How does an antibody grip a surface that mixes greasy patches with charges of both signs? This site, on a DUF1491 domain-containing protein from Alphaproteobacteria, offers hydrophobic side chains on strands and loops, arginines on a helix, and scattered acids. Covering a charge costs it its water, so a binder must supply something in return.

Target sequence: MQAQLRVCDIKFISAMVIRKGDPDSGSVFLKLNRFSEGCAVFVPVTTIEGERGWMHGLKNGFVDERDCDAYINRQVARDPDLWVLEIEDPKKQYQLDATLVE

Starting antibody Fv: VH: EVQLLESGGGLVQPGGSLRLSCAASGFTVSDYYMSWVRQAPGKGLEWVSSISYFNDNTYYADSVKGRFTISRDNSKNTLYLQMNSLRAEDTAVYYCARIVIYYGDGDDDDDVWGQGTTVTVSS VL: QAVLTQPASLSASPGASASLTCTLRSGLNVGYYYIYWYQQKPGSPPQYLLRYRSDSNKQQGSGVPSRFSGSKDASANAGILLISGLQSEDEADYYCMIADVPRTVFGGGTKLTVL

Predicted complex (target, then binder):
Amino acid sequence: MQAQLRVCDIKFISAMVIRKGDPDSGSVFLKLNRFSEGCAVFVPVTTIEGERGWMHGLKNGFVDERDCDAYINRQVARDPDLWVLEIEDPKKQYQLDATLVE
Amino acid sequence: EVQLLESGGGLVQPGGSLRLSCAASGFTVSDYYMSWVRQAPGKGLEWVSSISYFNDNTYYADSVKGRFTISRDNSKNTLYLQMNSLRAEDTAVYYCARIVIYYGDGDDDDDVWGQGTTVTVSS
Amino acid sequence: QAVLTQPASLSASPGASASLTCTLRSGLNVGYYYIYWYQQKPGSPPQYLLRYRSDSNKQQGSGVPSRFSGSKDASANAGILLISGLQSEDEADYYCMIADVPRTVFGGGTKLTVL
């Protein structure tokens, strides 16, 4: 999470914690808001080599923000330890800091 | 009720080809990671191939890469495994499986396995 | 080095409990993974039992009795399937699995005998 906030600061990309989770055990979801292109959610995965990665949480990728927020609310209800970080990226400059598994 | 039904297995000579089918009912295959898993006689379970619900990306075990092709026909709600250049070590029961992945849509759903179809590669 | 290691066999008495382990290889941390569990009886396909990441992140298969439960032993780097109140029909092979998206890795399986 801290590396994502640092990258966004350098590139002047707005990033904020929109839901605090458990600092010791909580997973971090990324909500990527590209406004007219919609919002996507990326969820963390760990490879069998132990490396970090991301996958799409939503089957359709970028969707309306309301559908994105509904997904996030369902996941937060099921996992109270979950953190959510929102990245506002209207200029499409943000890049994930690890491999996206599609 | 959610069900998976494999077909297309049989006896084939080394170097031959077979196409396995997995008909799904009670759910939409394009919403899930769908997998083929095989079990050689008297052995454990071995992952073979998966197809992503996103962009239809495909993944293969090293032992089958370049010889097997997973695909999906969404209009028929059916998963396929095209097996070419078959070898004796490909002899197994082949299972179609719906694996519910971590934090994907549908994370309240069960994993589901088909009944399997037998492939025997023998001279 | 196998990614997941299960003991080949385990025996327990009817009415007792069995604790089946699924150990991740060195370099992996069991805390990062859902551990999936499947039961397989001779001549039958595997049957989904449950998946477990944490007490707040788990799913019990439909129709799977509550005497089947998942947990983890962090000090042993292992997932655990607990079967309490053992019955004769619990005699089966049990496989653990992790889904390293997009890949899936199974353990070698444990044959549970109920004596």

Residues are numbered sequentially along each chain, with the antibody's marked heavy or light. Every structure and outcome here is computed, not measured.

Problem: What does heavy Phe54→Asn, in CDR-H2, do to the starting design?

Solution: Predicted binding is much weaker. The phenylalanine rests against target His56, Lys59, Gly61 and Glu102. The candidate cannot be placed reliably, so no new contacts explain the loss, and the starting design stays.

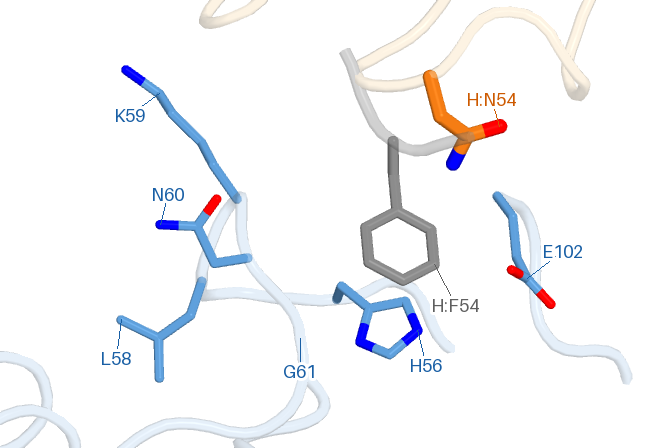
Heavy Phe54→Asn, overlaid on the earlier pose, with the old side chain gray, the new one orange, and target residues including His56 and Lys59 blue. Only one of the repeated predictions is pictured each time, with dashes for its possible hydrogen bonds; the text follows the consensus of the predictions, so the two can differ.

Problem: What about heavy Asp107→His / light Tyr33→Asp?

Solution: The pair is expected to hurt badly. The original aspartate pairs with target Arg78 and hydrogen-bonds to Gln75, while the tyrosine covers target Thr46 and bonds to Thr47's backbone. No trustworthy pose emerges, and either mutation could be responsible.

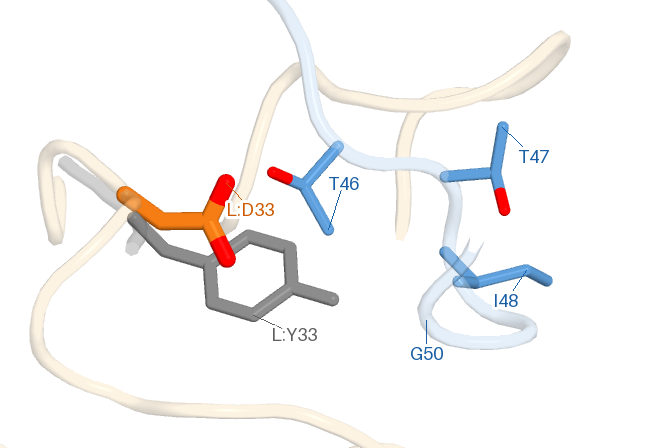
Light Tyr33→Asp, overlaid on the earlier pose near target Thr46 and Thr47.

Problem: How does light Pro102→Leu, in CDR-L3, fare?

Solution: Predicted binding is stronger, making this the best design so far. Both residues contact target Val101, but leucine may let the loop settle differently. Light Val3 gains packing on target Ile48, and light Tyr33 on Thr47, although CDR-H2 loses contacts with target Glu102.

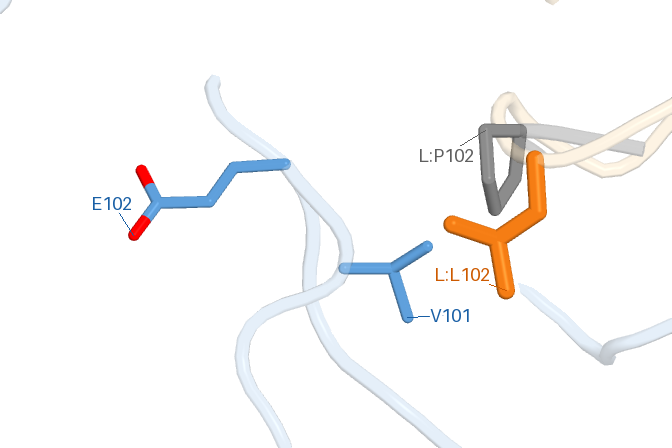
Light Pro102→Leu beside target Val101 and Glu102.

Problem: With that leucine carried forward, what does light Tyr33→Leu do in CDR-L1?

Solution: It is expected to hurt. Tyrosine lies against target Thr46 and Thr47 and bonds to the latter's backbone. Leucine, lacking both ring and hydroxyl, only grazes Thr46.

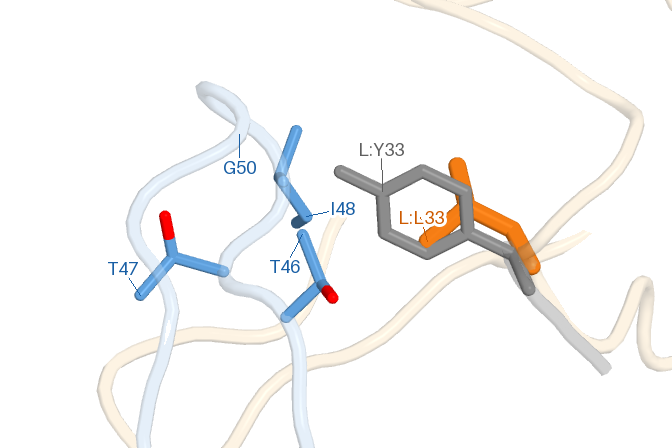
Light Tyr33→Leu beside target Thr46 and Thr47.

Problem: What follows from heavy Phe54→Asn / heavy Tyr102→Pro?

Solution: Predicted binding is about the same, and neither mutation is kept. Asparagine retains contact with target Lys59, while proline gives up most of the tyrosine's contact with target Met55. In this background, neither ring appears essential.

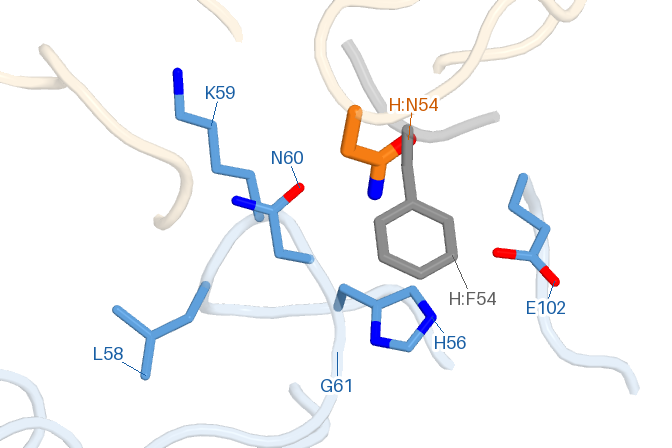
Heavy Phe54→Asn near target His56, Lys59 and Gly61.

Problem: What happens with heavy Tyr103→Ala / light Asp100→Asn?

Solution: Predicted binding is far weaker, with no dependable pose. The CDR-H3 tyrosine meets target Phe29 and Val43 and hydrogen-bonds to Asp79, work that a methyl group is unlikely to replace. But the aspartate also bonds to target Ile48's backbone, so the blame cannot be assigned.

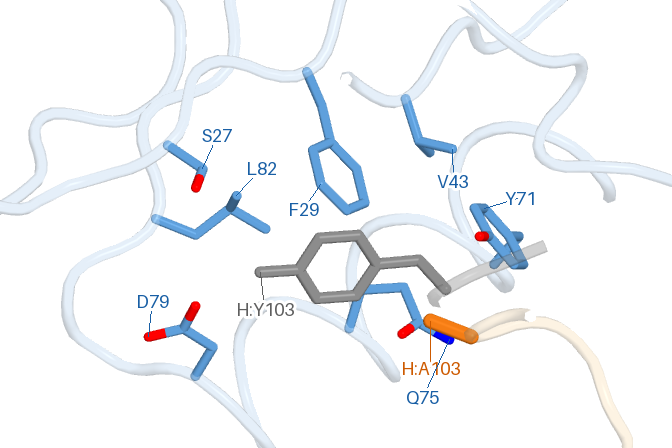
Heavy Tyr103→Ala near target Phe29, Val43 and Asp79.

Problem: How does heavy Asp108→Gln / light Arg103→His compare?

Solution: Little change is expected, and the candidate is set aside. Salt bridges to target Arg78 and Glu49 disappear, but glutamine still leans on Arg78 and histidine on target Ile48. Those bridges may barely repay the cost of shedding water.

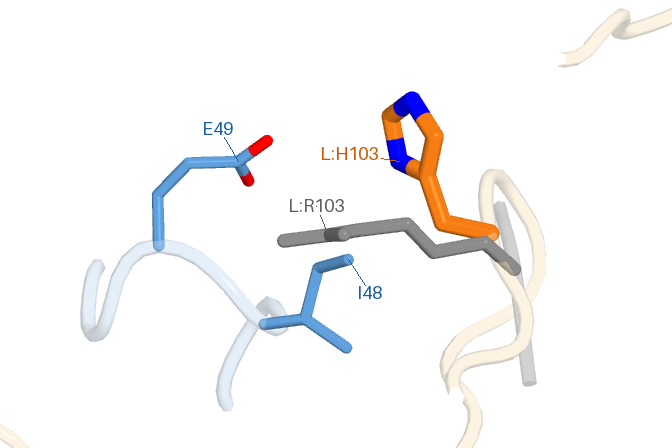
Light Arg103→His beside target Ile48 and Glu49.

Problem: What of heavy Tyr102→Asp / light Thr104→Leu?

Solution: Predicted binding holds roughly level, so neither is adopted. The tyrosine's packing against target Met55 goes, as does the threonine's faint touch on target Ile48. Neither replacement makes a lasting contact, suggesting that both originals are dispensable.

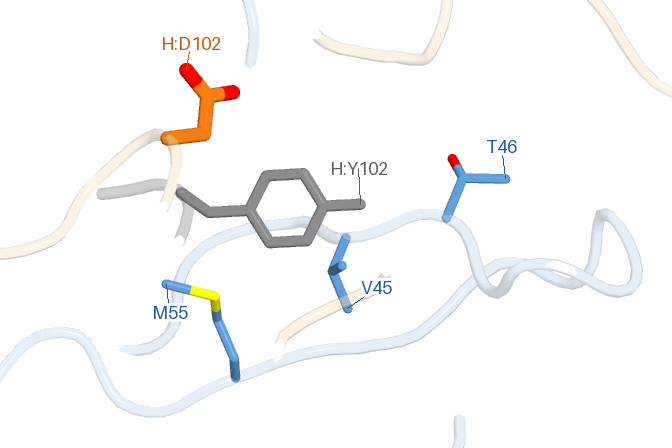
Heavy Tyr102→Asp near target Val45 and Met55.

Problem: What does heavy Phe54→Asn do alone, now that light Leu102 is present?

Solution: It is expected to make little difference and is not retained. Asparagine keeps target His56 while releasing Lys59 and Gly61. The same mutation is very costly in the starting design, so its effect apparently depends on the rest of the interface.

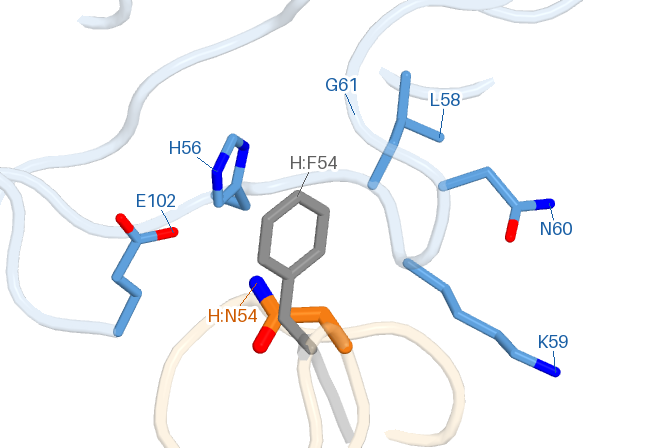
Heavy Phe54→Asn beside target His56, Lys59 and Gly61.

Problem: Where does heavy Tyr53→Trp / light Leu102→Pro lead?

Solution: Predicted binding is much weaker. Tryptophan lies against target Leu58 and Lys59 but loses the tyrosine's bond to the His56 backbone, while proline lets go of target Val101. Undoing the earlier gain plausibly contributes, though the two effects are not separated.

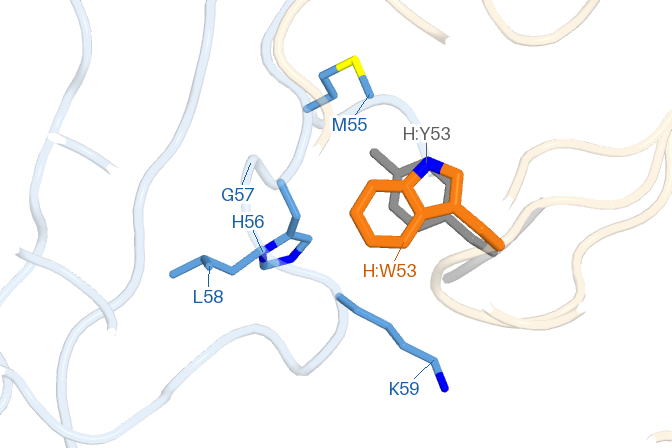
Heavy Tyr53→Trp beside target His56, Leu58 and Lys59.

Problem: What should we expect from heavy Ser30→Asp / heavy Gly104→Pro?

Solution: The pair is expected to help, and both join the best design so far. Where serine has no stable partner, aspartate forms a salt bridge with target Lys59. Glycine only skims the target, whereas the proline's backbone bonds to target Gln75 and Arg78, and neighboring backbone groups engage Arg74 and Arg78. Charge pairing, a stiffer CDR-H3, or both could account for the gain.

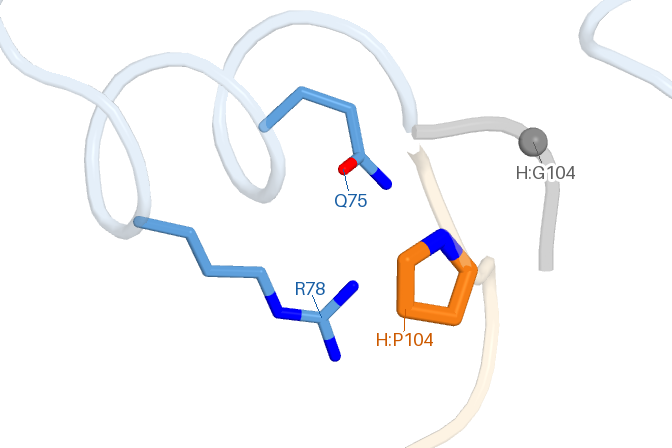
Heavy Gly104→Pro near target Gln75 and Arg78, with the old binder overlaid on the new pose.

Problem: How about heavy Phe54→Asp / light Val101→Asn?

Solution: This is expected to hurt greatly. Beforehand, the phenylalanine touches target His56, and the valine sits among target Met55, Val101 and Glu102. Making both polar may sacrifice too much hydrophobic contact, but there is no reliable pose to check.

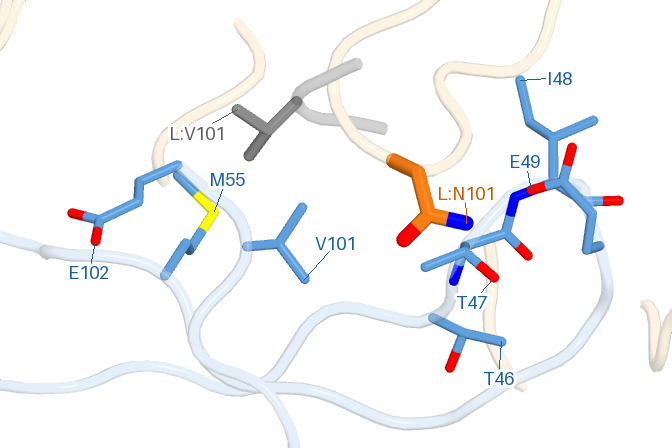
Light Val101→Asn, overlaid on the earlier pose near target Met55, Val101 and Glu102.

Problem: What does light Tyr33→Ser do?

Solution: Predicted binding is weaker. Serine loses the packing on target Thr46 and Thr47 along with the backbone bond. A hydroxyl alone seems insufficient without the ring that carries it to the target.

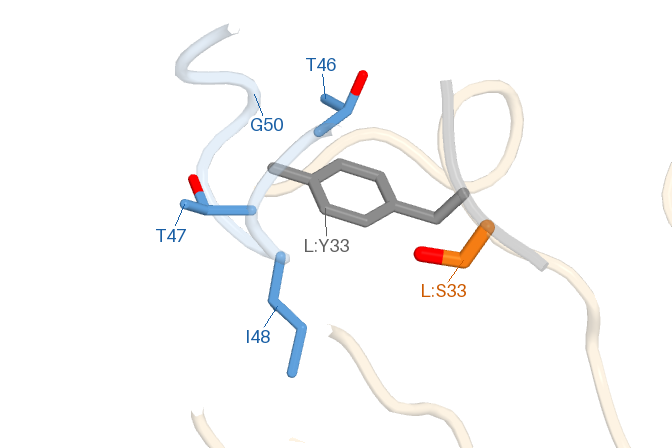
Light Tyr33→Ser near target Thr46 and Thr47.

Problem: What comes of heavy Ser52→Asn / light Ser54→Thr?

Solution: Predicted binding is stronger, and both are carried forward. Their own contacts explain little: asparagine just brushes target Glu102, and threonine loses a marginal touch on target Asp81. The benefit may be indirect, since in CDR-L2 light Arg53 gains a salt bridge, and light Ser56 a hydrogen bond, to target Asp79.

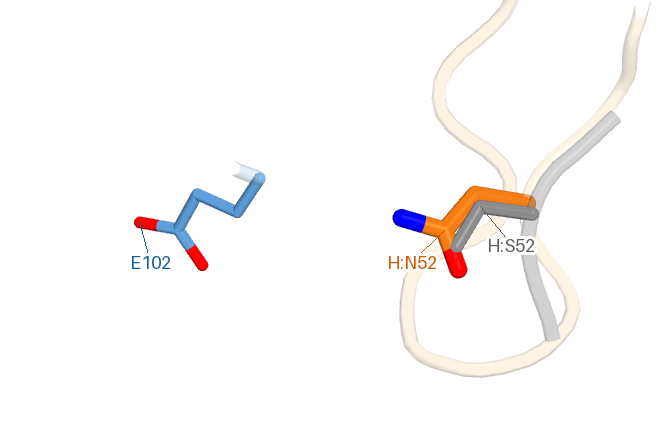
Heavy Ser52→Asn near target Glu102.

Problem: How does light Asn57→Phe / light Ile98→Leu fare?

Solution: It is expected to hurt. Phenylalanine adds target Arg78 to the existing Asp79 contact, and leucine stays on target Ile48. However, heavy Tyr103 loses its bond to Asp79, and heavy Asp30 its bridge to target Lys59. The bulky ring may disturb a polar neighborhood, though leucine could also matter.

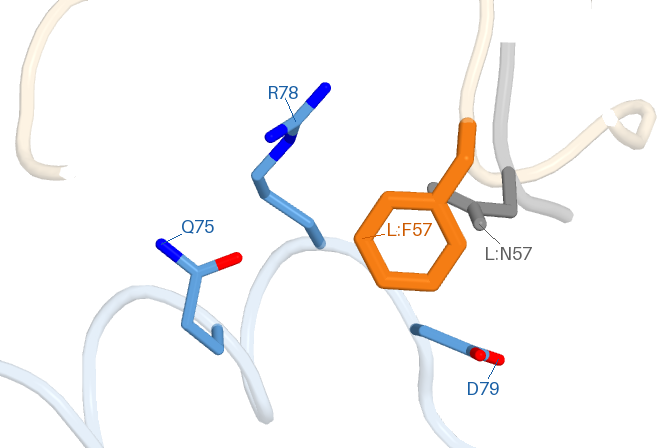
Light Asn57→Phe beside target Gln75, Arg78 and Asp79.

Problem: What is the effect of heavy Tyr102→Phe / light Val101→Ala?

Solution: Predicted binding is essentially unchanged, and the best design so far stands. Phenylalanine covers target Val45 and Met55 as tyrosine does, so the hydroxyl looks unnecessary. Alanine keeps only target Val101, while light Leu102 picks up target Glu102, perhaps compensating.

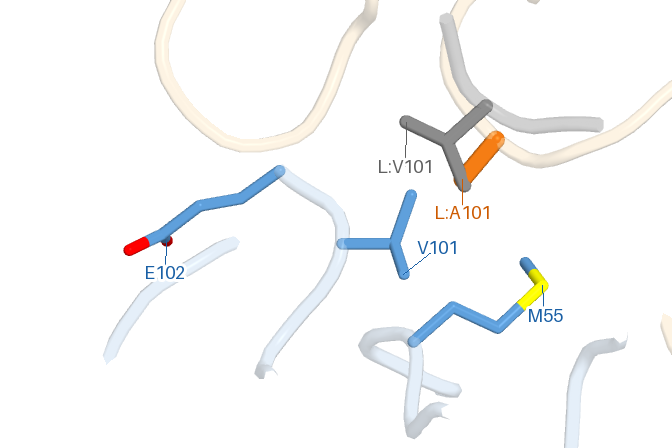
Light Val101→Ala near target Met55, Val101 and Glu102.

Problem: What does heavy Phe54→Tyr / heavy Pro104→Leu bring?

Solution: Predicted binding is weaker. Tyrosine adds a hydrogen bond to target His56, but leucine loses the proline's backbone bonds to target Gln75 and Arg78. That fits a loop-shaping role for proline, without isolating it.

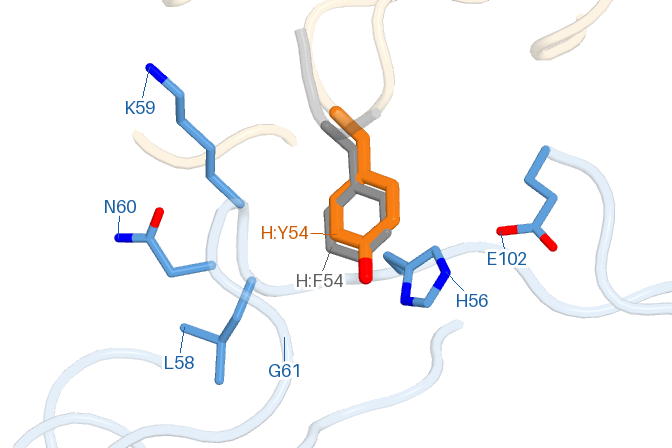
Heavy Phe54→Tyr beside target His56 and Lys59.

The best design overall carries heavy Ser30→Asp / heavy Ser52→Asn / heavy Gly104→Pro / light Ser54→Thr / light Pro102→Leu, and its predicted binding is much stronger than the starting design's.

Final sequence: VH: EVQLLESGGGLVQPGGSLRLSCAASGFTVDDYYMSWVRQAPGKGLEWVSSINYFNDNTYYADSVKGRFTISRDNSKNTLYLQMNSLRAEDTAVYYCARIVIYYPDGDDDDDVWGQGTTVTVSS VL: QAVLTQPASLSASPGASASLTCTLRSGLNVGYYYIYWYQQKPGSPPQYLLRYRTDSNKQQGSGVPSRFSGSKDASANAGILLISGLQSEDEADYYCMIADVLRTVFGGGTKLTVL

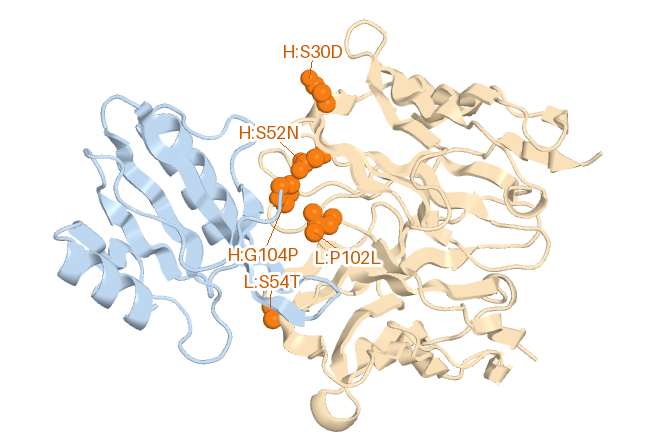
The final complex, with the target pale blue, the binder pale orange, and changed side chains as orange spheres.

So what does this target want? On the light chain, the predictions favor tyrosine at 33, reaching target Thr46 and Thr47, and leucine over proline at 102, against target Val101. Single mutations support both. Light Asp100 bonds to the backbone of target Ile48, which nonpolar side chains surround.

On the heavy chain, where the evidence comes from paired mutations, they favor Tyr103 against target Phe29 and Val43, Pro104 presenting backbone to target Gln75 and Arg78, and an acid facing target Lys59. They also favor polar or basic partners around target Asp79.

Heavy 102, heavy 108 and light 103 look tolerant, while heavy 54 depends on context. The predictions argue against shrinking light Tyr33 and, less certainly, against trimming heavy Tyr103, replacing heavy Pro104, enlarging heavy 53 or light 57, or making heavy 54 and light 101 polar together.